# Mutating an antibody Fv against CutA

The target was the divalent-cation tolerance protein CutA from the Patescibacteria group.

Target sequence: MAKSGYLRVLISAENSAQANTILDALLGKKLVAGGMITKGPAKVWWKGEIVEMEYYNISVLTKEMHRKAVIAQVKQVSVEEVPMIALFPLEGNKELLDWIDVSIR

Starting Fv, with heavy chain (HC) and light chain (LC) each numbered sequentially: VH: EVQLQQSGAELVKPGASVKLSCTASGFTSDFYVAHWVKQRPEQGLEWIGRIIPVFGDIRYDPKFQGKATITADTSSNSAYLQVSSLTSEDTAVYYCARGDIRHKAMEYWGQGTSVTVSS VL: DIQMTQTTSSLSASLGDRVTISCRASQDILILLNWYQQKPDGTVKLLIYYATSLHSGVPSRFSGSGSGTDYSLTISNLEQEDVATYFCQQFYGGLRTFGGGTKLEIK

Structure prediction before any mutation:
């Protein structure tokens, strides 16, 4: 499957304040077109145990060309030494992709 | 609870090198961050750098690049700081500190190791 | 390089007082700031992370506040054990920079 040139990026956040700090930083540098913050229950393996927590996730939309810059900015402003950053190729309707193109040129 | 034990005081000559150690006890994860911090007499704290041993990821403050070398040995749960080409400005107490990869705070601190560079 | 300034190097107060220690960054650090306590014997402890989050085991009389370039540590109901030097520390990016410290003494 050919790469679309667009990305959805999922970014871990410890709490609402951190999630907003990261999203605002990405938006302020015009590295992402927009984002959604969600929170919910999570279970993870940590230090040999399953730990339950509230987990914040930042979902943002960008272009492939901004991959490295998005990762770098998240690492710069995250409270986590190693924030979890997942990147997904994005396909979408023309209007969505056009909106991304005009928002972050 | 994590406790950090640092190696003993050092009296060293200018131009030499010194290697300090810091060993953690208690339950620890492989996903930890080991830091080194310098404090010259009656002065503030200076962050030297940190290592994330599981990833081999090392970061130094530019002021210590080439002067300090941070290593770790995960099998002994130890971190090390080597300071080279010692001068009187290297006379200080050196602290190790630990956190984990989920935060950038120095959560646990060792007792400090005094290094005296004497000509 | 981000510089952290604690303009008050020494502060005297009485038991029971409320004291505020200030810290200023040379640029916006997006609340990426910690506070540490160094006792006279050299023991260092984390007090507050991420500007306002109290570290485990730290008494509730300690609190942090601020945003942008200006941050504060407040100690209410000052106790003898609070005699120490207090350092702010930014962690914007991959580096850490401490303020010069504020030594707190009891009159």
């Amino acid at each position: 499957m050919a790469k679309s040139g667009y990305l959805r990026v999922l970014i871990s956040a410890e709490n609402s304040a951190q999630a907003n700090t990261i999203l605002d930083a990405l938006l302020g540098k015009k590295l992402v077109a927009g984002g959604m913050i969600t929170k919910g229950p999570a279970k993870v393996w940590w230090k040999g145990e399953i730990v339950e927590m509230e987990y914040y996730n930042i979902s943002v939309l960008t272009k492939e060309m901004h991959r490295k810059a998005v990762i770098a900015q998240v690492k710069q402003v995250s409270v986590e030494e190693v924030p979890m950053i997942a990147l997904f190729p994005l396909e979408g309707n023309k209007e969505l992709l056009d909106w991304i193109d005009v928002s972050i040129r | 609870e994590v406790q950090l034990q640092q190696s003993g005081a050092e009296l060293v000559k200018p131009g030499a090198s010194v290697k300090l150690s810091c060993t953690a006890s208690g339950f620890t994860s492989d996903f930890y961050v080991a830091h080194w911090v310098k404090q010259r007499p009656e002065q503030g704290l200076e962050w030297i750098g940190r290592i994330i041993p599981v990833f081999g990821d090392i970061r130094y403050d530019p002021k210590f690049q080439g002067k300090a070398t941070i290593t770790a040995d995960t099998s002994s749960n130890s971190a090390y700081l080597q300071v080279s080409s010692l001068t009187s400005e290297d006379t200080a107490v050196y602290y190790c500190a630990r956190g984990d990869i989920r935060h950038k705070a120095m959560e646990y601190w060792g007792q400090g190791t005094s290094v005296t560079v004497s000509s | 390089d981000i510089q952290m300034t604690q303009t008050t190097s020494s502060l005297s107060a009485s038991l029971g007082d409320r004291v505020t220690i200030s810290c200023r960054a040379s640029q916006d650090i997006l609340i990426l700031l910690n506070w540490y306590q160094q006792k006279p014997d050299g023991t260092v402890k984390l007090l507050i992370y991420y500007a306002t989050s109290l570290h485990s085991g730290v008494p509730s009389r300690f609190s942090g506040s601020g945003s942008g370039t200006d941050y504060s540590l407040t100690i209410s109901n000052l106790e003898q054990e609070d005699v120490a030097t207090y350092f702010c520390q930014q962690f914007y990016g991959g580096l850490r920079t401490f303020g010069g410290g504020t030594k707190l003494e009891i009159k």

All structures and binding effects described here came from prediction, not from measurement.

## HC R50→K and I101→F

The first variant combined HC R50→K with HC I101→F, and predicted affinity stayed about level with the starting design. Lysine preserved the salt bridge from CDR-H2 to target E81. In CDR-H3, phenylalanine kept the backbone hydrogen bonds to target E81 and V82 and still lay against V82, but lost isoleucine's contact with target W46. HC H103 gained a hydrogen bond to target E14. The starting design remained the running best.

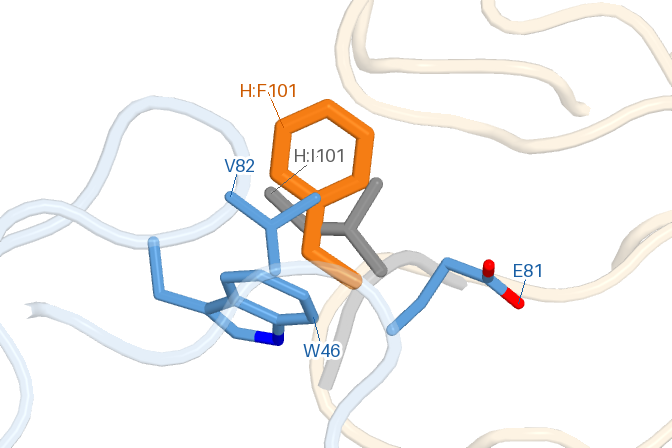
HC I101→F is shown with the old side chain in gray, the new one in orange, and target W46, E81 and V82 in blue. In every panel, a dashed line is a polar contact in that particular model; the description keeps to bonds found in a majority of the models.

## HC R102→L and K104→R

HC R102→L and K104→R left computed binding essentially unchanged. Leucine rested against target W46 as arginine had, suggesting that this contact needed no charge. HC R104 retained lysine's hydrogen bonds to the backbone of target K75, S78 and V79, and added one to the E80 backbone and a salt bridge to E81. These additions brought no net benefit, and neither mutation was kept.

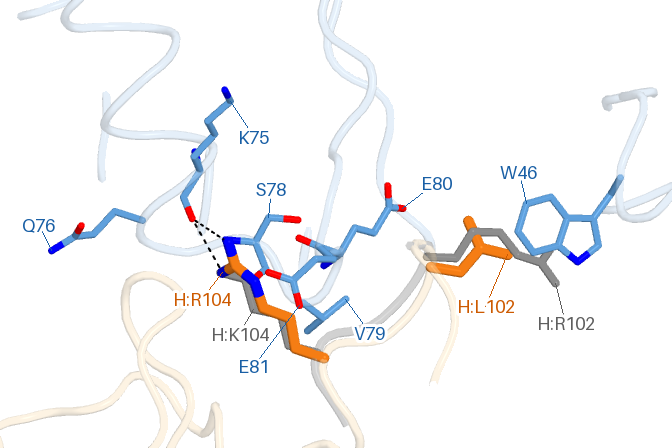
HC K104→R and R102→L appear beside target W46 and K75, Q76 and S78 through E81.

## HC I101→F with LC L32→R, Y50→F and R96→K

Predicted binding was far weaker with HC I101→F and LC L32→R, Y50→F and R96→K. The complex could not be modelled reliably, so the new contacts were unknown. Previously, LC L32 had touched target V77, LC Y50 had met Q18 and V79, and LC R96 had paired with E81. A charge beside nonpolar V77 may have been costly, but no single mutation could be blamed. The set was discarded.

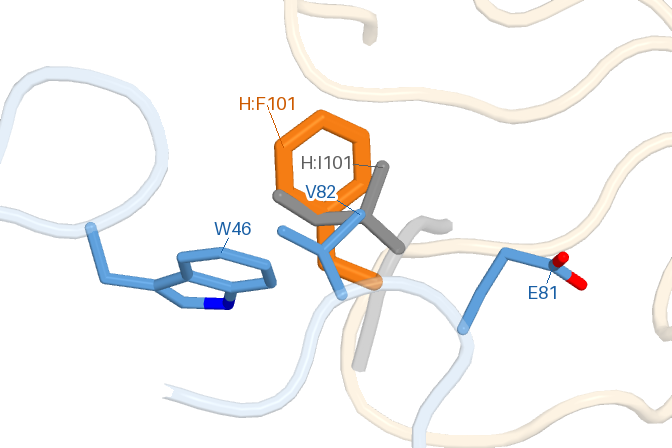
HC I101→F is drawn with target W46, E81 and V82.

## HC F55→T and D100→E with LC L30→E and L32→N

With HC F55→T and D100→E plus LC L30→E and L32→N, predicted affinity fell sharply. Again, no dependable structure emerged. HC F55 had covered target V82, while the LC leucines had covered target V77 and, for L30, T21. Polar replacements plausibly suited these surfaces poorly, although lengthening HC D100, the salt-bridge partner of target K47, might also have mattered. The starting design stood.

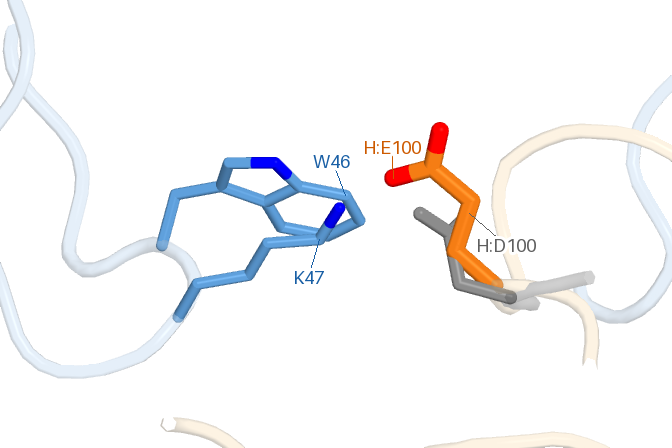
HC D100→E is shown near target W46 and K47.

## HC F31→Q and I101→F with LC S53→N and Y92→L

HC F31→Q and I101→F, together with LC S53→N and Y92→L, raised predicted affinity. HC Q31 gave up the contact with target W46, but HC F101 now reached both W46 and V82 with its backbone hydrogen bonds intact. HC R102 also gained target M53. LC L92 stayed against target V77 while losing tyrosine's hydrogen bond to Q76, and LC position 53 made no lasting contact in either form. Better packing around W46 and M53 was a possible explanation, though no mutation was isolated. This variant became the running best.

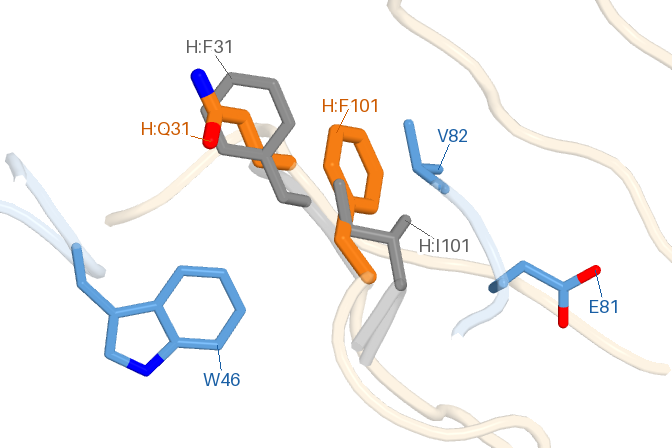
HC I101→F and F31→Q are displayed with target W46, E81 and V82.

## LC I31→K

Computed binding went up with LC I31→K alone. Neither side chain at this CDR-L1 position touched the target consistently, so the contacts did not explain the gain. The lysine was carried forward in the new running best.

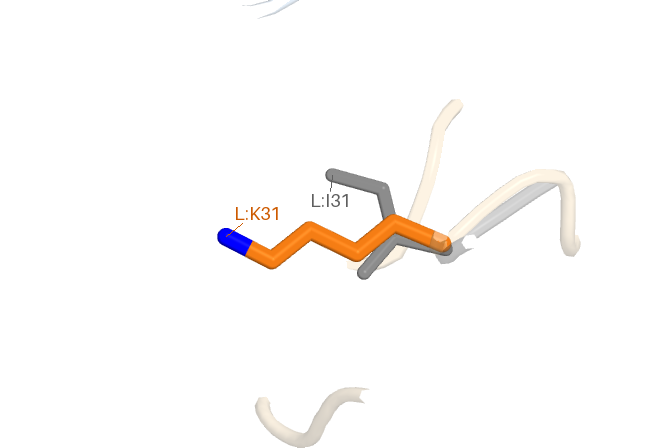
LC I31→K is shown with no target residue close enough to draw.

## HC R50→K and LC G94→D

Pairing HC R50→K with LC G94→D made predicted binding stronger. HC K50 kept the salt bridge to target E81 and now also lay against it. HC H103 gained a hydrogen bond to target E14, and HC K104 gained one to the Q76 backbone. Where glycine had made no contact, LC D94 put a negative charge near E81. That would ordinarily be repulsive, but the basic HC K50 and LC R96 may have offset it. Both mutations entered the running best, their separate effects unresolved.

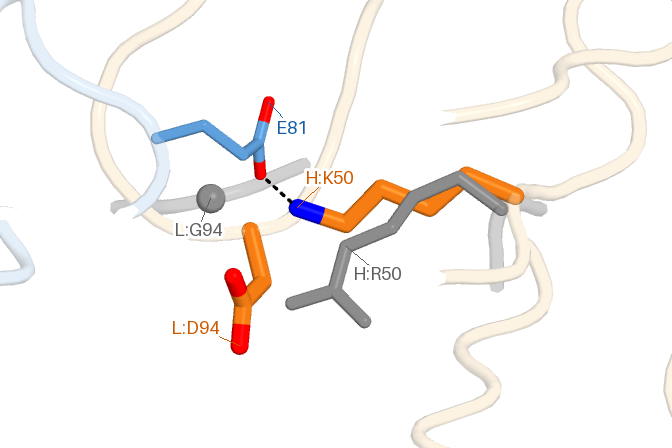
HC R50→K and LC G94→D are drawn with target E81.

## HC D100→V and F101→L with LC Y50→L and L92→H

Predicted affinity was much lower for HC D100→V and F101→L combined with LC Y50→L and L92→H. Valine could not maintain the salt bridge to target K47, and the smaller HC L101 no longer reached target W46. LC L50 still touched target V79, while LC H92 exchanged contact with target V77 for a hydrogen bond to Q76. The recently gained hydrogen bonds from HC H103 and K104 also disappeared. The losses probably added up, and the variant was dropped.

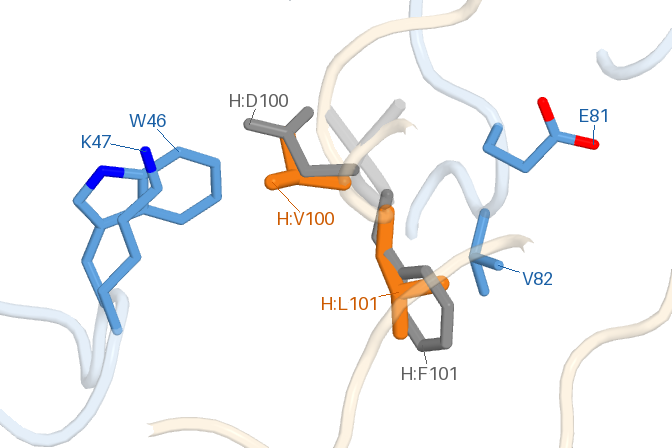
HC F101→L and D100→V appear with target W46, K47, E81 and V82.

## HC R102→M and H103→R

HC R102→M and H103→R made little difference to predicted affinity. Methionine, flexible and nonpolar, kept arginine's contacts with target W46 and M53 and extended to Y55. HC R103 lost histidine's hydrogen bond to target E14 and only grazed the nearby acidic residues. Gain and loss may have cancelled, and the running best was retained.

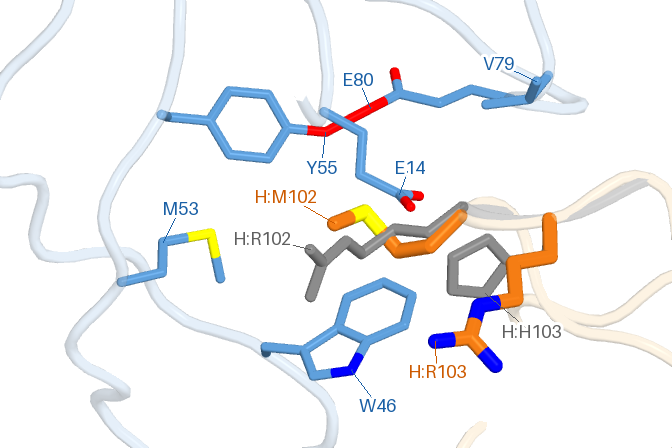
HC R102→M and H103→R are shown among target E14, W46, M53, Y55, V79 and E80.

## HC K104→A

The single mutation HC K104→A weakened predicted binding. Lysine had stretched along target V79, E80 and E81 and donated hydrogen bonds to the backbone of K75, Q76 and S78, where a helix gives way to a loop. Exposed carbonyls at the end of a helix generally welcome a positive group. Alanine kept only the backbone hydrogen bond to V79 and contact with E81, so the missing reach and charge likely explained the decline. Lysine stayed.

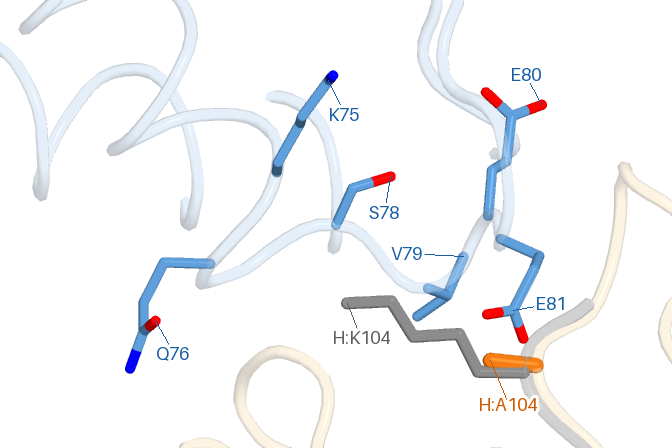
HC K104→A is pictured with target K75, Q76 and S78 through E81.

## HC F101→V and K104→A with LC L30→P and L92→H

Computed binding went down steeply with HC F101→V and K104→A plus LC L30→P and L92→H. The binding arrangement was too uncertain to read. Besides removing the lysine just shown to matter, the set shrank the side chain contacting target W46 and V82 and replaced two leucines that had touched target V77. None of it was adopted.

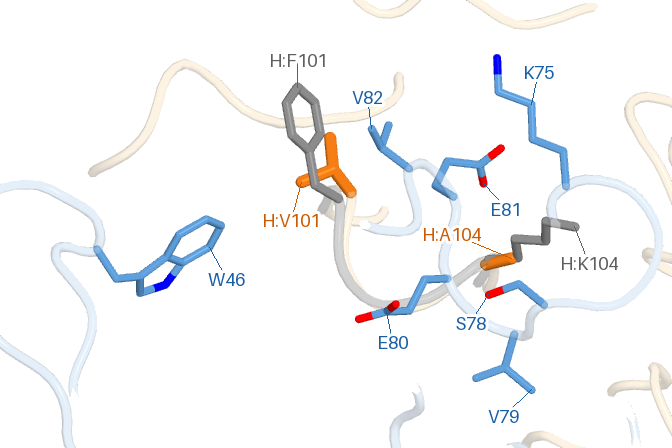
HC K104→A and F101→V are shown with target W46, K75 and S78 through V82.

## HC F55→Y and R102→Q with LC L32→D and Y49→F

A variant carrying HC F55→Y and R102→Q with LC L32→D and Y49→F had far lower predicted affinity. HC Y55 only brushed target V82, HC Q102 kept W46 but lost M53, and LC D32 scarcely reached V77. LC framework position 49 remained out of contact, while HC F101 lost target W46. Poorer coverage of nonpolar surfaces was a likely cause, and the running best was unchanged.

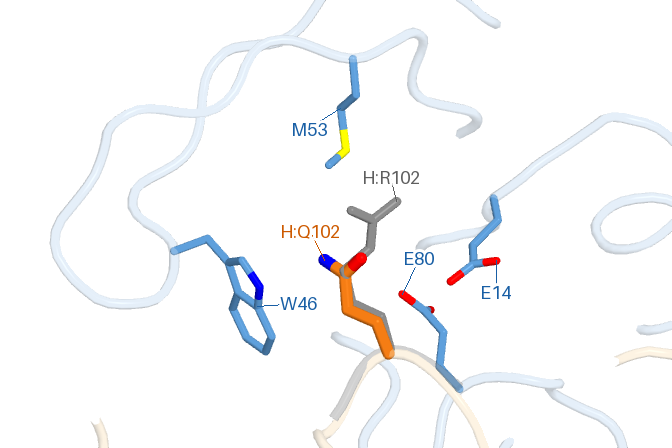
HC R102→Q is drawn near target E14, W46, M53 and E80.

## HC S29→E

After HC S29→E, predicted binding was about as strong as before. Serine in CDR-H1 had only skimmed target K47, whereas glutamate lay against it and hydrogen-bonded to the backbone of K47 and G48. Meanwhile, HC H103 lost its hydrogen bond to target E14, perhaps offsetting the gain. Serine was kept.

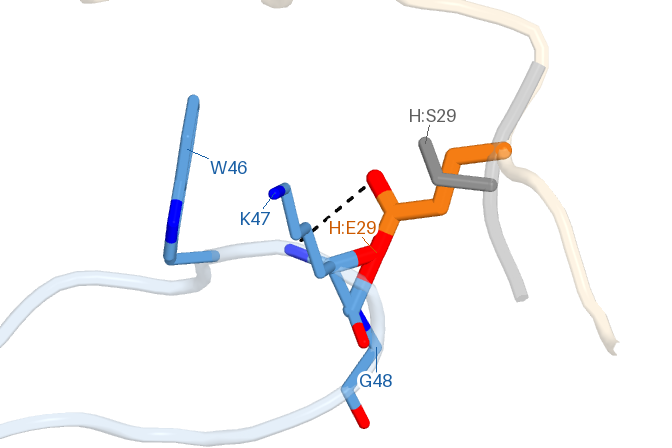
HC S29→E appears beside target W46, K47 and G48.

## HC I52→L

Predicted affinity held roughly steady with HC I52→L. Both isomers made only glancing contact with target E81 and V82, which suggested a peripheral role for this CDR-H2 position. HC K50 lost its packing against E81 but kept the salt bridge. The mutation was not carried forward.

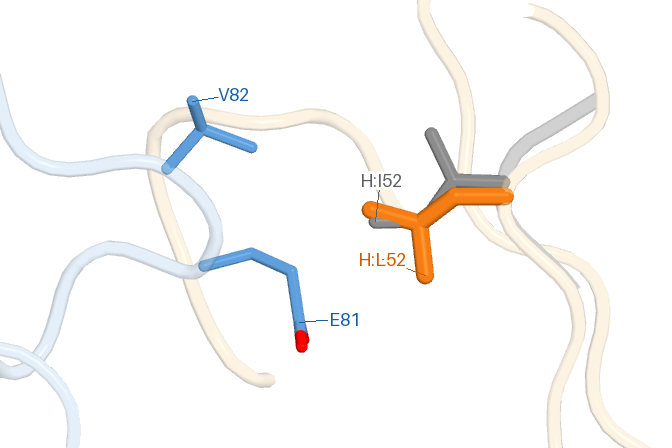
HC I52→L is shown with target E81 and V82.

## HC F101→I, H103→R and K104→A with LC F91→Y

HC F101→I, H103→R and K104→A with LC F91→Y lowered predicted affinity greatly. No trustworthy model of the complex resulted. The mutations altered CDR-H3 residues that had engaged target W46, E14 and the S78–V82 loop, and added a hydroxyl to the LC ring touching target V79. Only HC K104→A had been shown to be unfavorable alone. The set was rejected.

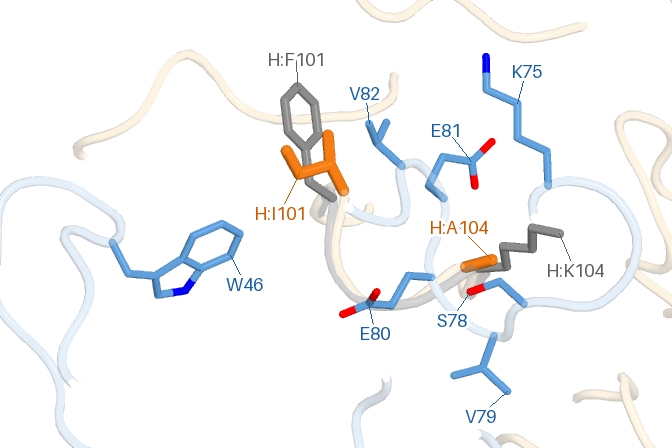
HC K104→A and F101→I are displayed with target W46, K75 and S78 through V82.

## HC D100→E and K104→R

With HC D100→E and K104→R, predicted binding became much weaker. Both charges were conserved, and HC E100 still formed the salt bridge to target K47, but it lost aspartate's packing against W46 and K47. HC R104 kept the hydrogen bonds to the target backbone yet stopped packing against V79, and HC H103 lost its bond to target E14. Arginine had been tolerated earlier in another background, so suspicion fell on glutamate or the combination. Neither mutation was kept.

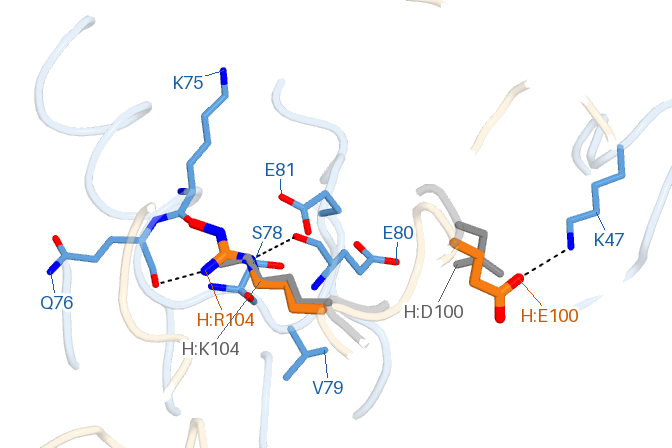
HC K104→R and D100→E are drawn with target K47, K75, Q76 and S78 through E81.

## The final design

The best design overall carried HC F31→Q, R50→K and I101→F with LC I31→K, S53→N, Y92→L and G94→D. Its predicted binding was far stronger than the starting design's, and its interface was modelled with confidence.

Final sequence: VH: EVQLQQSGAELVKPGASVKLSCTASGFTSDQYVAHWVKQRPEQGLEWIGKIIPVFGDIRYDPKFQGKATITADTSSNSAYLQVSSLTSEDTAVYYCARGDFRHKAMEYWGQGTSVTVSS VL: DIQMTQTTSSLSASLGDRVTISCRASQDILKLLNWYQQKPDGTVKLLIYYATNLHSGVPSRFSGSGSGTDYSLTISNLEQEDVATYFCQQFLGDLRTFGGGTKLEIK

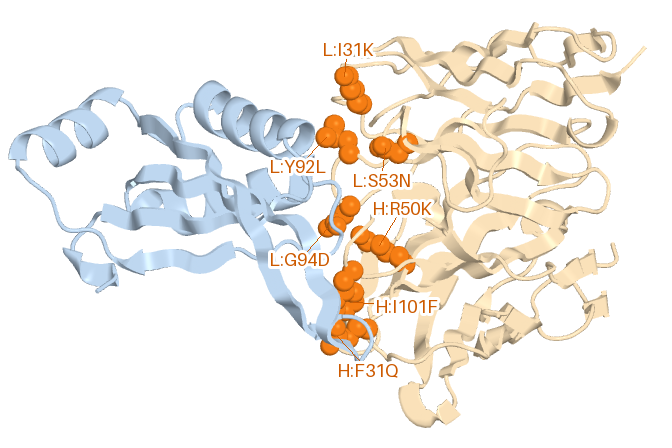
The final complex is shown with the target in pale blue, the binder in pale orange, and side chains that differ from the start as orange spheres.

## What the predictions favored against CutA

The predictions favored a CDR-H3 hydrogen-bonded to the backbone of target V79, E81 and V82, with a long, basic side chain at HC 104 reaching the helix end. Lysine there had the most direct support. Target E81 was met by positive residues at HC 50 and LC 96, target K47 by aspartate at HC 100, and target E14 by histidine at HC 103.

Around these polar contacts, the favored design covered nonpolar surfaces. Phenylalanines at HC 101 and 55 met target V82, and the former also reached W46, alongside a long side chain at HC 102. Leucines at LC 30, 32 and 92 covered target V77, while aromatic rings at LC 50 and 91 covered V79. Lysine at LC 31 helped for reasons the contacts did not reveal.

The predictions argued against truncating HC K104 and, less certainly because the mutations came in groups, against replacing HC D100 or putting polar residues at LC 30 and 32. Extra hydrogen bonds or conserved charges did not by themselves ensure higher predicted affinity.